# Design review: a nanobody against a Cajanus cajan gag-domain protein

The target is a retrotransposon gag domain-containing protein from Cajanus cajan.

Target sequence: MTLEKFDGTTDPEEHLDAFVTQISLYTDDEAIMCKVFPTSLRGPALNWFTRLPPGSVDSFTTLSSRFVIQFATSRPHQLTSIALINIRQEKKESLRTFMERFGKMTLSIRNLDPAVAMHHLTTALRGF

Starting nanobody, the first parent: EVQLVESGGGLVQAGGSLRLSCVASGINMKDSFIAWYRQPPGNERDWVATILPTLIIYADSVKGRFTVSRDNAKNTLYLQMNSLEPEDTATYYCWDFDKFIWGQGTLVTVSS

The two are predicted to dock like this:
Amino acid sequence: MTLEKFDGTTDPEEHLDAFVTQISLYTDDEAIMCKVFPTSLRGPALNWFTRLPPGSVDSFTTLSSRFVIQFATSRPHQLTSIALINIRQEKKESLRTFMERFGKMTLSIRNLDPAVAMHHLTTALRGF
Amino acid sequence: EVQLVESGGGLVQAGGSLRLSCVASGINMKDSFIAWYRQPPGNERDWVATILPTLIIYADSVKGRFTVSRDNAKNTLYLQMNSLEPEDTATYYCWDFDKFIWGQGTLVTVSS
Repeated sequence: MTLEKFDGTTDPEEHLDAFVTQISLYTDDEAIMCKVFPTSLRGPALNWFTRLPPGSVDSFTTLSSRFVIQFATSRPHQLTSIALINIRQEKKESLRTFMERFGKMTLSIRNLDPAVAMHHLTTALRGF
Repeated sequence: EVQLVESGGGLVQAGGSLRLSCVASGINMKDSFIAWYRQPPGNERDWVATILPTLIIYADSVKGRFTVSRDNAKNTLYLQMNSLEPEDTATYYCWDFDKFIWGQGTLVTVSS
């Protein structure tokens, strides 16, 4: 299998789709898919997988859902406010550019409390 | 109680060979899905090979040089490592997919 390892910094849904496409050449067995899936992971993503409670991964559907939820910061659609925890102003990012990214993410979150958004904004700014 | 114990690590020169063992207790190696991982000094753990019921899959970086085999009578998984390179220097671990446990690891050092 020639799949780029996922470390938690890219789109988890794109990674999952690529994995399923490649593994479908070899098996339809969900138990096998679960056992092969960690071979596509590295760094924080591998650490996450190996620290799951034993028996908590009873199907590939369950595994894939948990994977997407865990790493959903890249392409959030209809996110909860918890998605704001992972957004940070980058080293070379201007305040204007960061505020545009933050604002777009908050618009994607249904029922976002303005006080919660403000709290996350203040923690996300570099230099704070 | 379930345990995995790796052994066979040591110092070897580039181009050399080494065989690692992973001895299982508390589980039946014949029915287990086991993987080899390695952790280079100062780096994250990296996948090496996985043994499945009907096939063995290898990382591209070790394919053709490393071979996994199983001795069910000794409840042991082996990793035969040939044509070793300095980049193969790491602590090698086995991982059991059903019990979600690691062994303690065995250190392999490949000198140039």

The structures and the binding changes described here are a computational model's predictions, not laboratory observations. Residues are numbered sequentially along each chain shown.

## The binder loops around target Lys35

The first variant carried Phe33Val in CDR1, Leu52Tyr in CDR2 and Phe100Gly in CDR3. It was a far poorer predicted binder than the parent, which stayed in place. In the parent, Phe33 and Leu52 both packed against target Lys35, while Phe100 lay against target Phe49, Thr50, Leu52 and Pro54. The model could not place the variant with confidence, so its new contacts are unknown. Glycine has no side chain to replace the Phe100 ring, which may have contributed, but the three mutations came together and the blame cannot be divided.

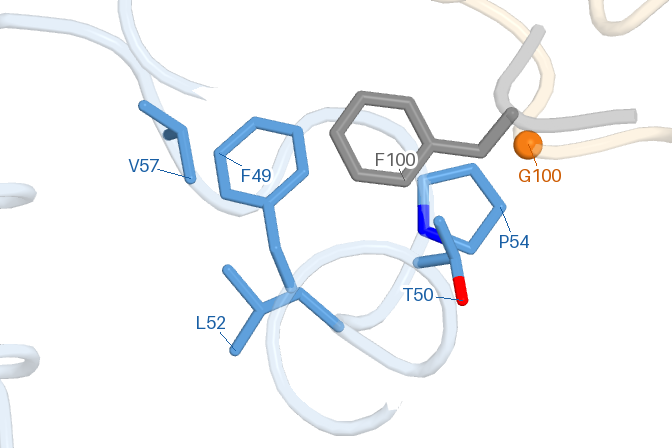
Close-up of Phe100Gly, with the old side chain gray, the new one orange, and target Phe49, Thr50, Leu52, Pro54 and Val57 blue. Throughout, dashed lines are the polar contacts of just the one model drawn; only those that persist from model to model count as bonds in the text.

The next variant combined Phe33Trp in CDR1 with Phe97Tyr and Lys99Val in CDR3. By the score it was inferior to the parent, which was kept. The contacts alone would not have suggested this. Trp33 held on to target Lys35 and also reached Ala31 and Ile32, and Tyr97 stayed against Lys35 and Pro38, as Phe97 had. Residue 99 sat at the margin near target Pro54 both before and after. The one loss was the contact between binder Phe100 and Pro54. That seems a thin explanation, and the cause remains open.

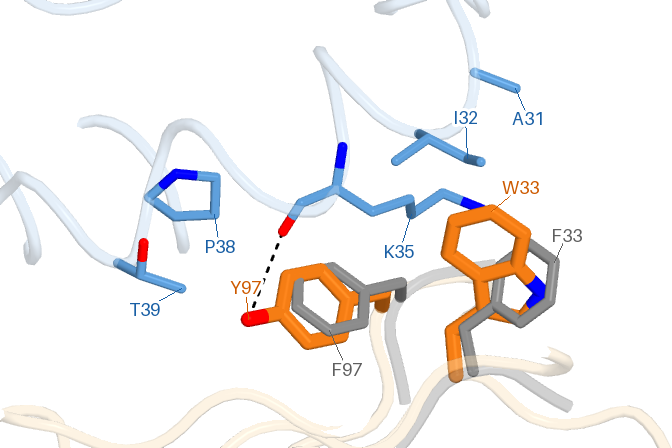
Close-up of Phe97Tyr and Phe33Trp beside target Ala31, Ile32, Lys35, Pro38 and Thr39.

Phe33Asn, Leu52Val and Ile57Tyr were then tried together on the same parent. This variant ranked lower, and the parent was unchanged. Every mutated position kept its partner: Asn33 and Val52 still touched target Lys35, and Tyr57 still lay against target Val36. The list of contacts therefore does not account for the drop. One possibility is that Asn33 and Val52, both smaller than the residues they replaced, covered the lysine less fully.

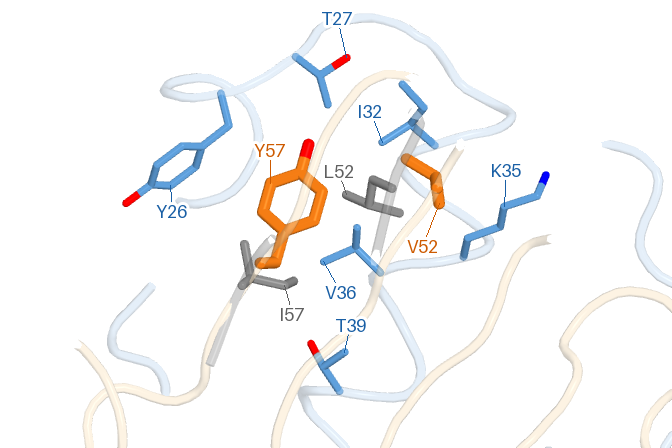
Close-up of Ile57Tyr and Leu52Val beside target Tyr26, Thr27, Ile32, Lys35, Val36 and Thr39.

## Where CDR2 and CDR3 meet the target helices

Another variant brought Leu55Phe and Ile57Leu in CDR2 together with Phe97Gln in CDR3. It was a better predicted binder and became the new parent. Leu55 had made no steady contact with the target, whereas Phe55 packed on target Tyr26 and Ile32. Leu57 kept the Val36 contact that Ile57 had made and added Tyr26. Binder Pro53, though not mutated, now rested on Ile32. Gln97 kept Lys35 but gave up Pro38. The gains were all in CDR2, where an aromatic ring plausibly suits a patch containing Tyr26 and Ile32, but the mutations were not separated.

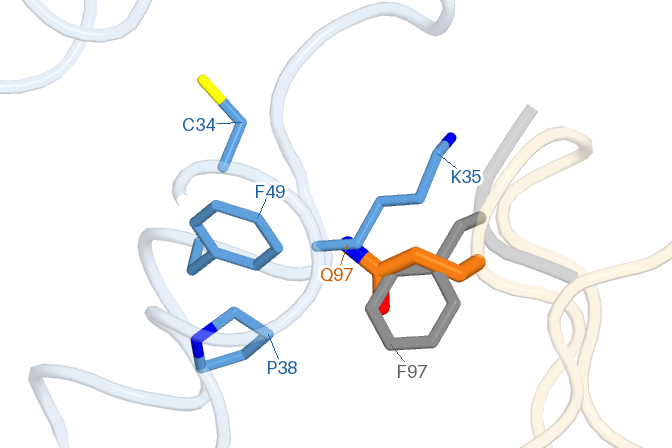
Close-up of Phe97Gln beside target Cys34, Lys35, Pro38 and Phe49.

From this parent, a variant was built with Phe55Leu, Trp95Arg and Gln97Phe. It ranked far lower, and the parent was retained. The model gave no reliable placement, so only the old contacts can be discussed: Phe55 on target Tyr26 and Ile32, Trp95 on Thr50, and Gln97 on Lys35. Leu55 and Phe97 had both been present in the starting design, which was placed confidently. That draws suspicion to Arg95, which exchanged a large neutral aromatic side chain for a charged one, though the combination leaves this unproven.

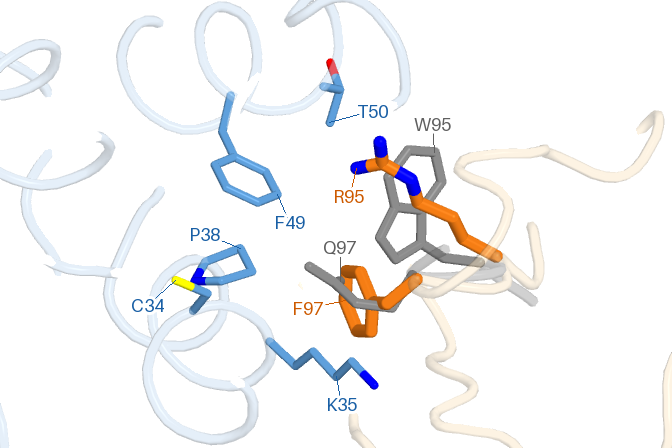
Close-up of Gln97Phe and Trp95Arg beside target Cys34, Lys35, Pro38, Phe49 and Thr50.

Thr50Val in CDR2 was next combined with Gln97Arg and Asp98Asn in CDR3. The result was a much poorer predicted binder, and the parent was not replaced. Thr50 had been only marginally in contact with target Thr39. Gln97 packed on target Lys35, and Asp98 formed a salt bridge with the same lysine. The variant had no dependable pose. A likely contributor is charge: Arg97 added a positive group near Lys35 while Asn98 removed the negative one that had balanced it.

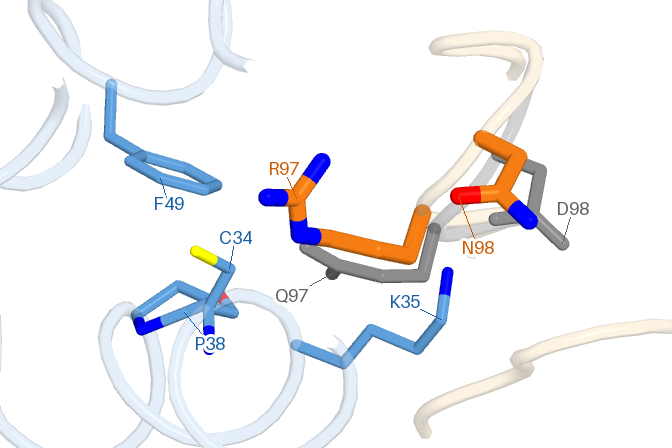
Gln97Arg and Asp98Asn, laid onto the earlier design's pose, beside target Cys34, Lys35, Pro38 and Phe49.

## CDR1, position 52 and the Lys35 salt bridge

A broader variant carried Asn28Thr, Phe33Val and Ile34Met in CDR1, with Leu52Ala in CDR2. It was superior to the parent by the score and took its place. Val33 still packed on target Lys35 despite being smaller than Phe33. Positions 28 and 34 had no steady target contact before or after. Ala52 gave up the contact Leu52 had made with target Ile32, and Leu57 lost Val36. Phe55, in turn, gained Thr27 and Val36. The smaller side chains at 33 and 52 may have let Phe55 settle more fully, but the gain belongs to the set as a whole.

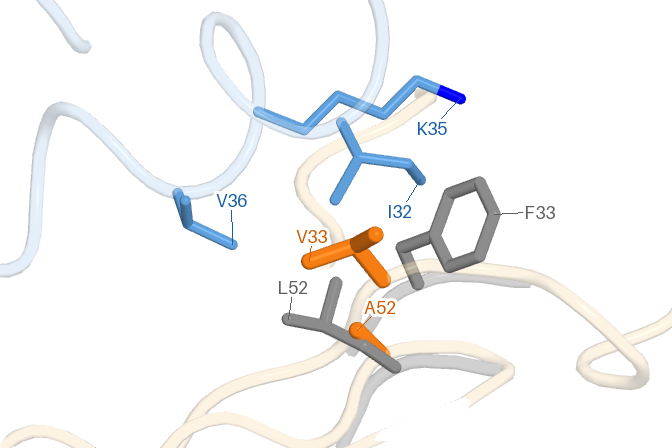
Close-up of Phe33Val and Leu52Ala beside target Ile32, Lys35 and Val36.

Asp98Asn was then tested alone. The variant ranked about level with the parent, which was kept. Asp98 had made a salt bridge with target Lys35, and Asn98 replaced it with a hydrogen bond to the same residue. Elsewhere, the side chain of binder Glu44 lost its hydrogen bond to the backbone of target Gly43. Because this was a single mutation, the comparison is clean: the model placed little value on the full negative charge here, perhaps because a polar side chain could still satisfy the lysine.

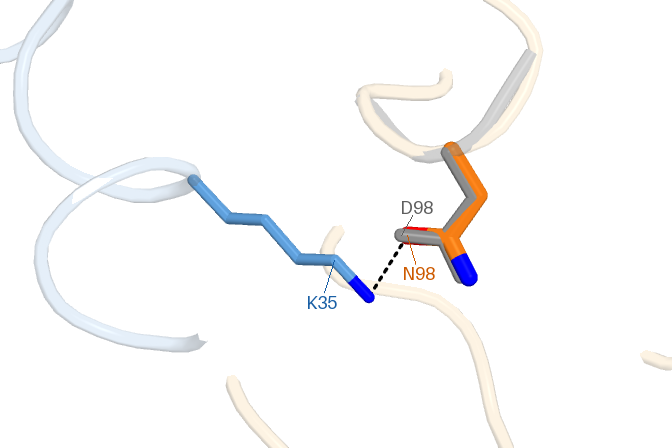
Close-up of Asp98Asn beside target Lys35.

## Position 57 and the Tyr26 side of the site

Leu57Gly was also made alone, in CDR2. It was a far poorer predicted binder, and the parent stood. Leu57 had packed on target Tyr26. Glycine offers no side chain to do so, and the model no longer found a confident pose. The simplest inference is that the binding mode depended on a hydrophobic side chain at this position.

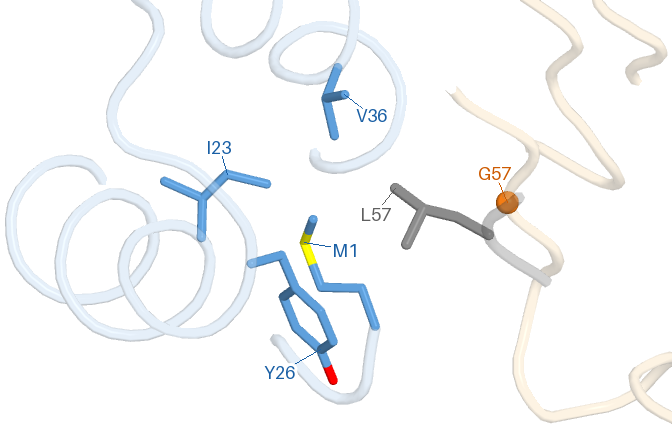
Close-up of Leu57Gly beside target Met1, Ile23, Tyr26 and Val36.

Ala52Asp and Ile56Glu in CDR2 were joined with Gln97Glu and Phe100Gln in CDR3. The variant ranked far below the parent, which was carried forward. Positions 52 and 56 had made no steady contact with the target. Gln97 had packed on target Lys35 and Phe49, and Phe100 on Phe49, Thr50, Leu52 and Pro54. No trustworthy pose emerged. Polar Gln100 was probably a poor substitute for an aromatic ring on this largely nonpolar surface, but the added acidic residues could equally have contributed.

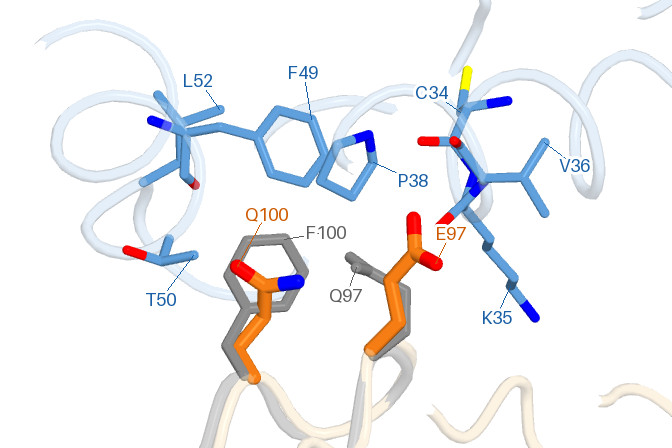
Phe100Gln and Gln97Glu, laid onto the earlier design's pose, beside target Cys34, Lys35, Val36, Pro38, Phe49, Thr50 and Leu52.

Leu57Phe came next, as a single mutation. By the score it was far inferior, so the parent remained. Yet Phe57 touched more of the target than Leu57 had, adding Met1, Ile23 and Val36 to Tyr26. The cost appeared around it: binder Pro53 lost target Ile32, Phe55 lost Tyr26, and the Glu44 side chain lost its hydrogen bond to the Gly43 backbone. The larger ring probably competed with Phe55 for the same surface. Extra contact at one position did not make up for disturbance at its neighbours.

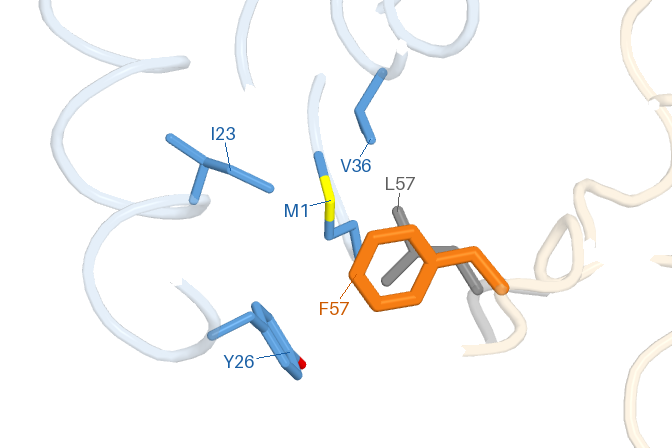
Close-up of Leu57Phe beside target Met1, Ile23, Tyr26 and Val36.

A further variant joined Val33Tyr, Leu57Trp, Asp98Glu and Phe100Tyr. It was a much poorer predicted binder than the parent, which held its place. Most of the direct contacts survived: Tyr33 on target Lys35, Trp57 on Tyr26, and the salt bridge from Glu98 to Lys35. Tyr100 kept Phe49, Thr50 and Leu52 but lost Pro54. Pro53 came away from Ile32, and Phe55 from Tyr26 and Thr27. A bulky residue at 57 may again have crowded Phe55, although the other mutations cannot be excluded.

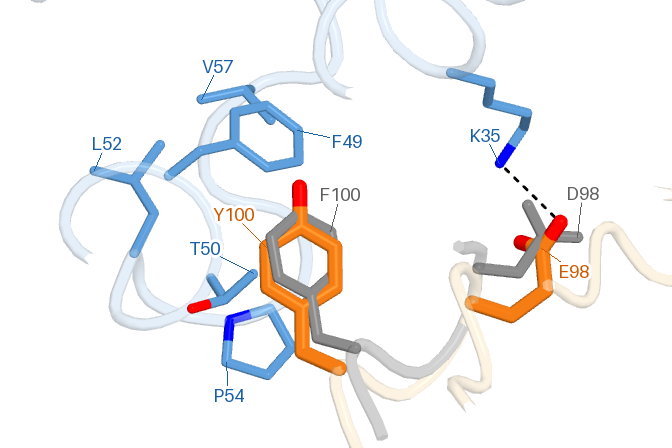
Close-up of Phe100Tyr and Asp98Glu beside target Lys35, Phe49, Thr50, Leu52, Pro54 and Val57.

## Position 97 in CDR3

Gln97Val was tried on its own. It ranked higher than the parent and replaced it. Val97 kept target Lys35 but lost the contact Gln97 had made with Phe49. Binder Trp95 took up that residue and also packed on target Pro38, while the side chain of Tyr37 gained a hydrogen bond to the Pro38 backbone. Smaller losses were Asp60 from target Thr2 and Phe100 from Pro54. A compact nonpolar residue probably fitted better beside Trp95 and the hydrophobic target residues. As the only change, Val97 can be credited with the predicted gain.

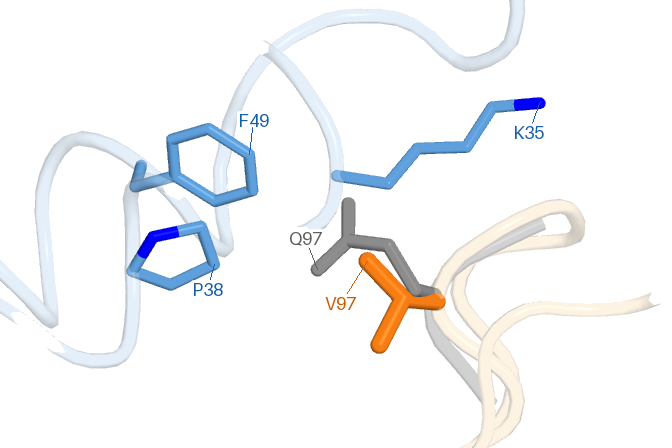
Close-up of Gln97Val beside target Lys35, Pro38 and Phe49.

## Position 55 and its neighbours in CDR2

Phe55Tyr, another single mutation, added one hydroxyl group to the ring. The variant was a far poorer predicted binder, and the parent was kept. In this parent, Phe55 packed on target Ile23, Tyr26, Thr27, Ile32 and Val36. Tyr55 retained only Ile32 and Val36. Pro53 also lost Ile32, and Phe100 lost Val57. New contacts from Glu44 to Gly43 and from Leu57 to Val36 did not compensate. The added polar group was probably unwelcome in a mostly hydrophobic pocket.

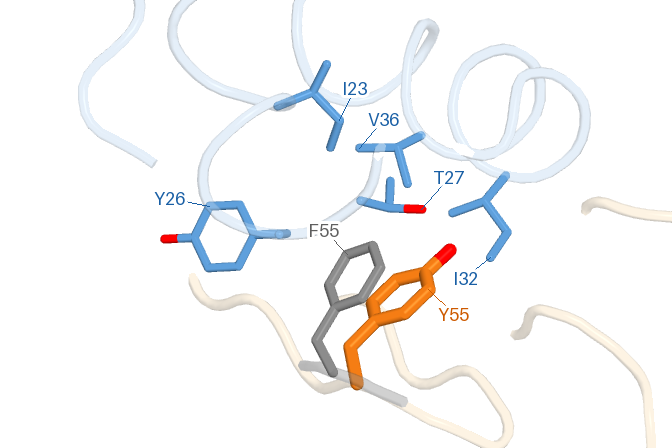
Close-up of Phe55Tyr beside target Ile23, Tyr26, Thr27, Ile32 and Val36.

Pro53Met, Phe55Gln and Tyr58Leu in CDR2 were combined with Trp95Tyr in CDR3. This variant ranked far lower, leaving the parent in place. Pro53 had rested on target Ile32, Phe55 had filled its pocket, and Trp95 had packed on Pro38, Phe49 and Thr50; Tyr58 had no steady contact. The model could not settle the variant's pose. Replacing the Phe55 ring with a polar amide is a plausible cause, but not an isolated one.

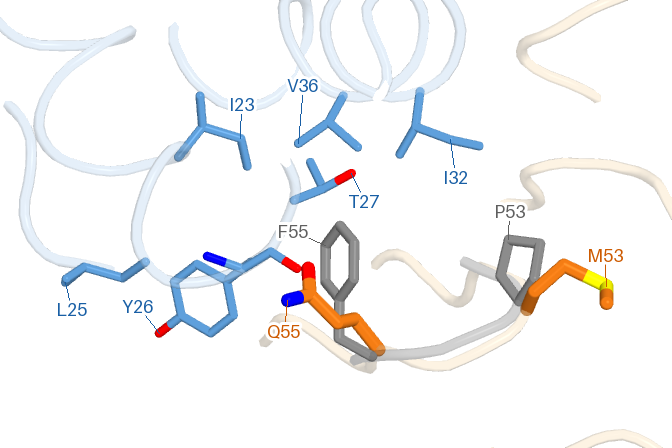
Phe55Gln and Pro53Met, laid onto the earlier design's pose, beside target Ile23, Leu25, Tyr26, Thr27, Ile32 and Val36.

Phe55Trp, Leu57Asn and Asp98Asn formed the next combination. By the score it was greatly inferior, and the parent was unchanged. Phe55 and Leu57 had shared target Tyr26, with Leu57 also on Met1, and Asp98 had bridged Lys35. No confident pose was found. Asn98 had been nearly neutral alone in an earlier parent, so suspicion falls on the CDR2 pair: a larger ring at 55 and a polar side chain at 57.

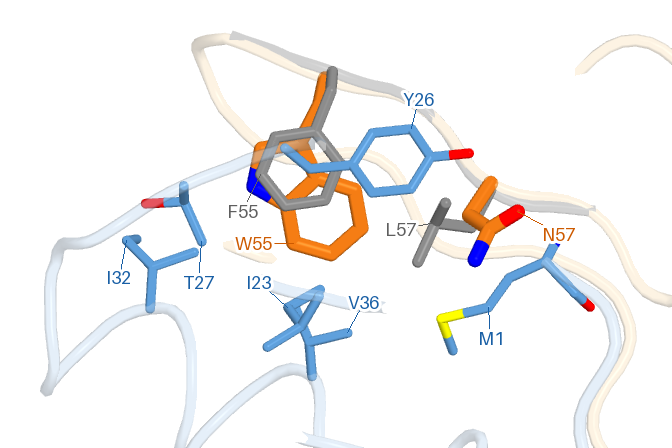
Phe55Trp and Leu57Asn, laid onto the earlier design's pose, beside target Met1, Ile23, Tyr26, Thr27, Ile32 and Val36.

Ala52Ile was tested singly. It gave a poorer predicted binder, though not drastically so, and the parent was retained. Ala52 had barely met target Ile32, whereas Ile52 packed on it. Leu57 gained Val36, and Glu44 gained Gly43. Against this, Pro53 lost Ile32, and Phe55 lost Ile23 and Val36. The bulkier side chain seems to have won its contact at the expense of its neighbours.

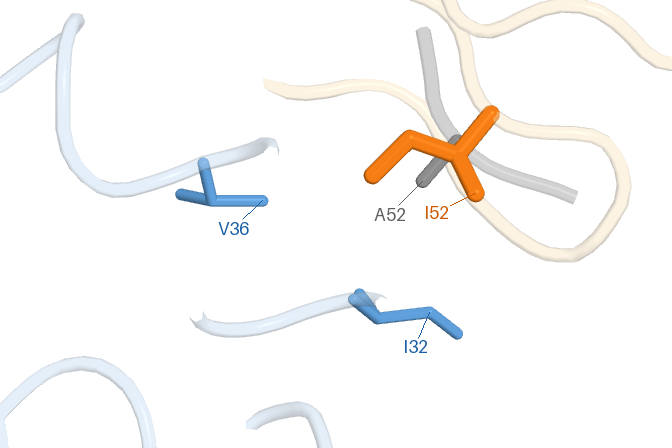
Close-up of Ala52Ile beside target Ile32 and Val36.

Phe55Met, Leu57Trp, Trp95Arg and Val97Gln were introduced together. The variant was a far poorer predicted binder, so the parent carried on. It had no reliable pose, leaving the old contacts of Phe55, Leu57 and Trp95 without a confirmed replacement. Gln97 had been tolerated in the previous parent, so it is unlikely to explain the whole drop. Losing the aromatic ring at 55 and placing a charge at 95 are both reasonable suspects.

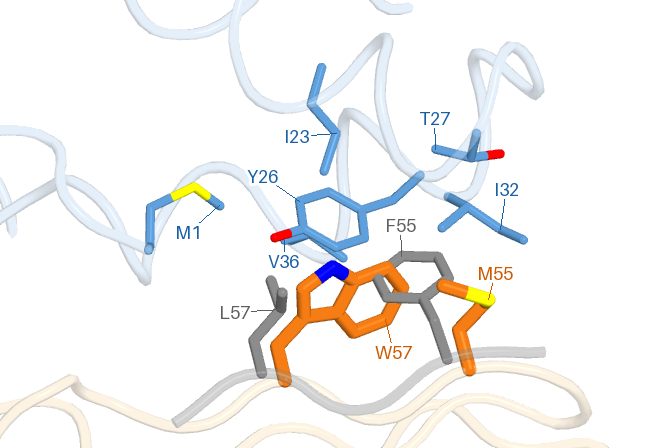
Close-up of Phe55Met and Leu57Trp beside target Met1, Ile23, Tyr26, Thr27, Ile32 and Val36.

Pro53Leu, Phe55Tyr and Leu57Tyr in CDR2 were paired with Phe100Gly in CDR3. This variant ranked far below the parent, which was not displaced. Again the pose was uncertain. The parent's Phe100 had packed on target Phe49, Thr50, Leu52 and Val57, and glycine could not reproduce that. Tyr55 had already been costly alone, so at least one known liability was present; what the others added cannot be told.

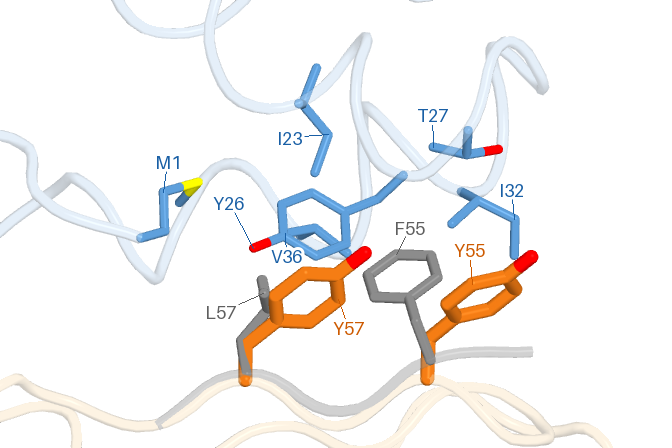
Phe55Tyr and Leu57Tyr, laid onto the earlier design's pose, beside target Met1, Ile23, Tyr26, Thr27, Ile32 and Val36.

## The resulting interface

The best design was the parent created by Gln97Val. It differed from the starting nanobody by Asn28Thr, Phe33Val, Ile34Met, Leu52Ala, Leu55Phe, Ile57Leu and Phe97Val, and was a far better predicted binder, with a confidently modelled interface.

Final design: EVQLVESGGGLVQAGGSLRLSCVASGITMKDSVMAWYRQPPGNERDWVATIAPTFILYADSVKGRFTVSRDNAKNTLYLQMNSLEPEDTATYYCWDVDKFIWGQGTLVTVSS

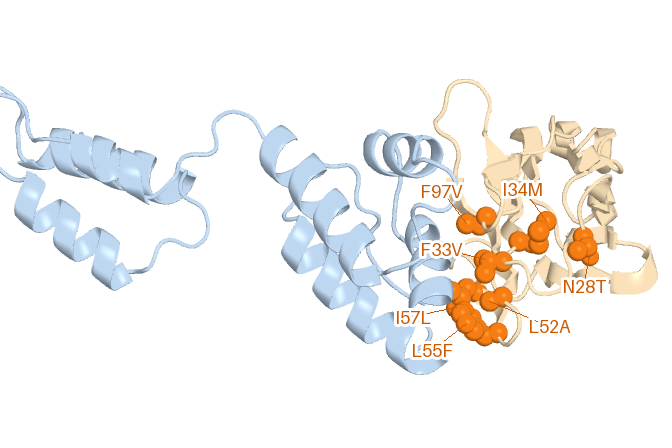
The whole final complex, with the target pale blue, the binder pale orange, and the side chains that differ from the start as orange spheres.

## What this target wants from a binder

The predictions favor a hydrophobic CDR2 centred on Phe55, set among target Ile23, Tyr26, Thr27, Ile32 and Val36. Tyrosine there was strongly disfavored on its own; leucine, glutamine, tryptophan and methionine appeared only in losing combinations from parents that had Phe55. Position 57 favored leucine, against Met1 and Tyr26. Glycine and phenylalanine each failed clearly alone, so both too little and too much side chain look risky. Beside them, a small residue such as Ala52 was preferred to isoleucine, and Pro53 is best left to rest on Ile32, though its replacements were never isolated.

In CDR3, the predictions favor a compact nonpolar Val97 over glutamine. Keeping Trp95 against Pro38, Phe49 and Thr50, and Phe100 against Phe49, Thr50, Leu52 and Val57, is the cautious choice: every variant that changed either one lost, but always alongside other mutations.

Target Lys35 favors a polar or acidic partner at 98, where aspartate and asparagine were nearly equal when compared directly. Val33 also served well beside this lysine as part of a winning set. Adding positive charge nearby is best avoided, although the evidence comes from a combination.

The broader lesson is to judge a mutation by its neighbours as well as its own contacts. Phe57 and Ile52 each touched more of the target, yet both weakened the predicted binding as Phe55 and Pro53 lost contacts.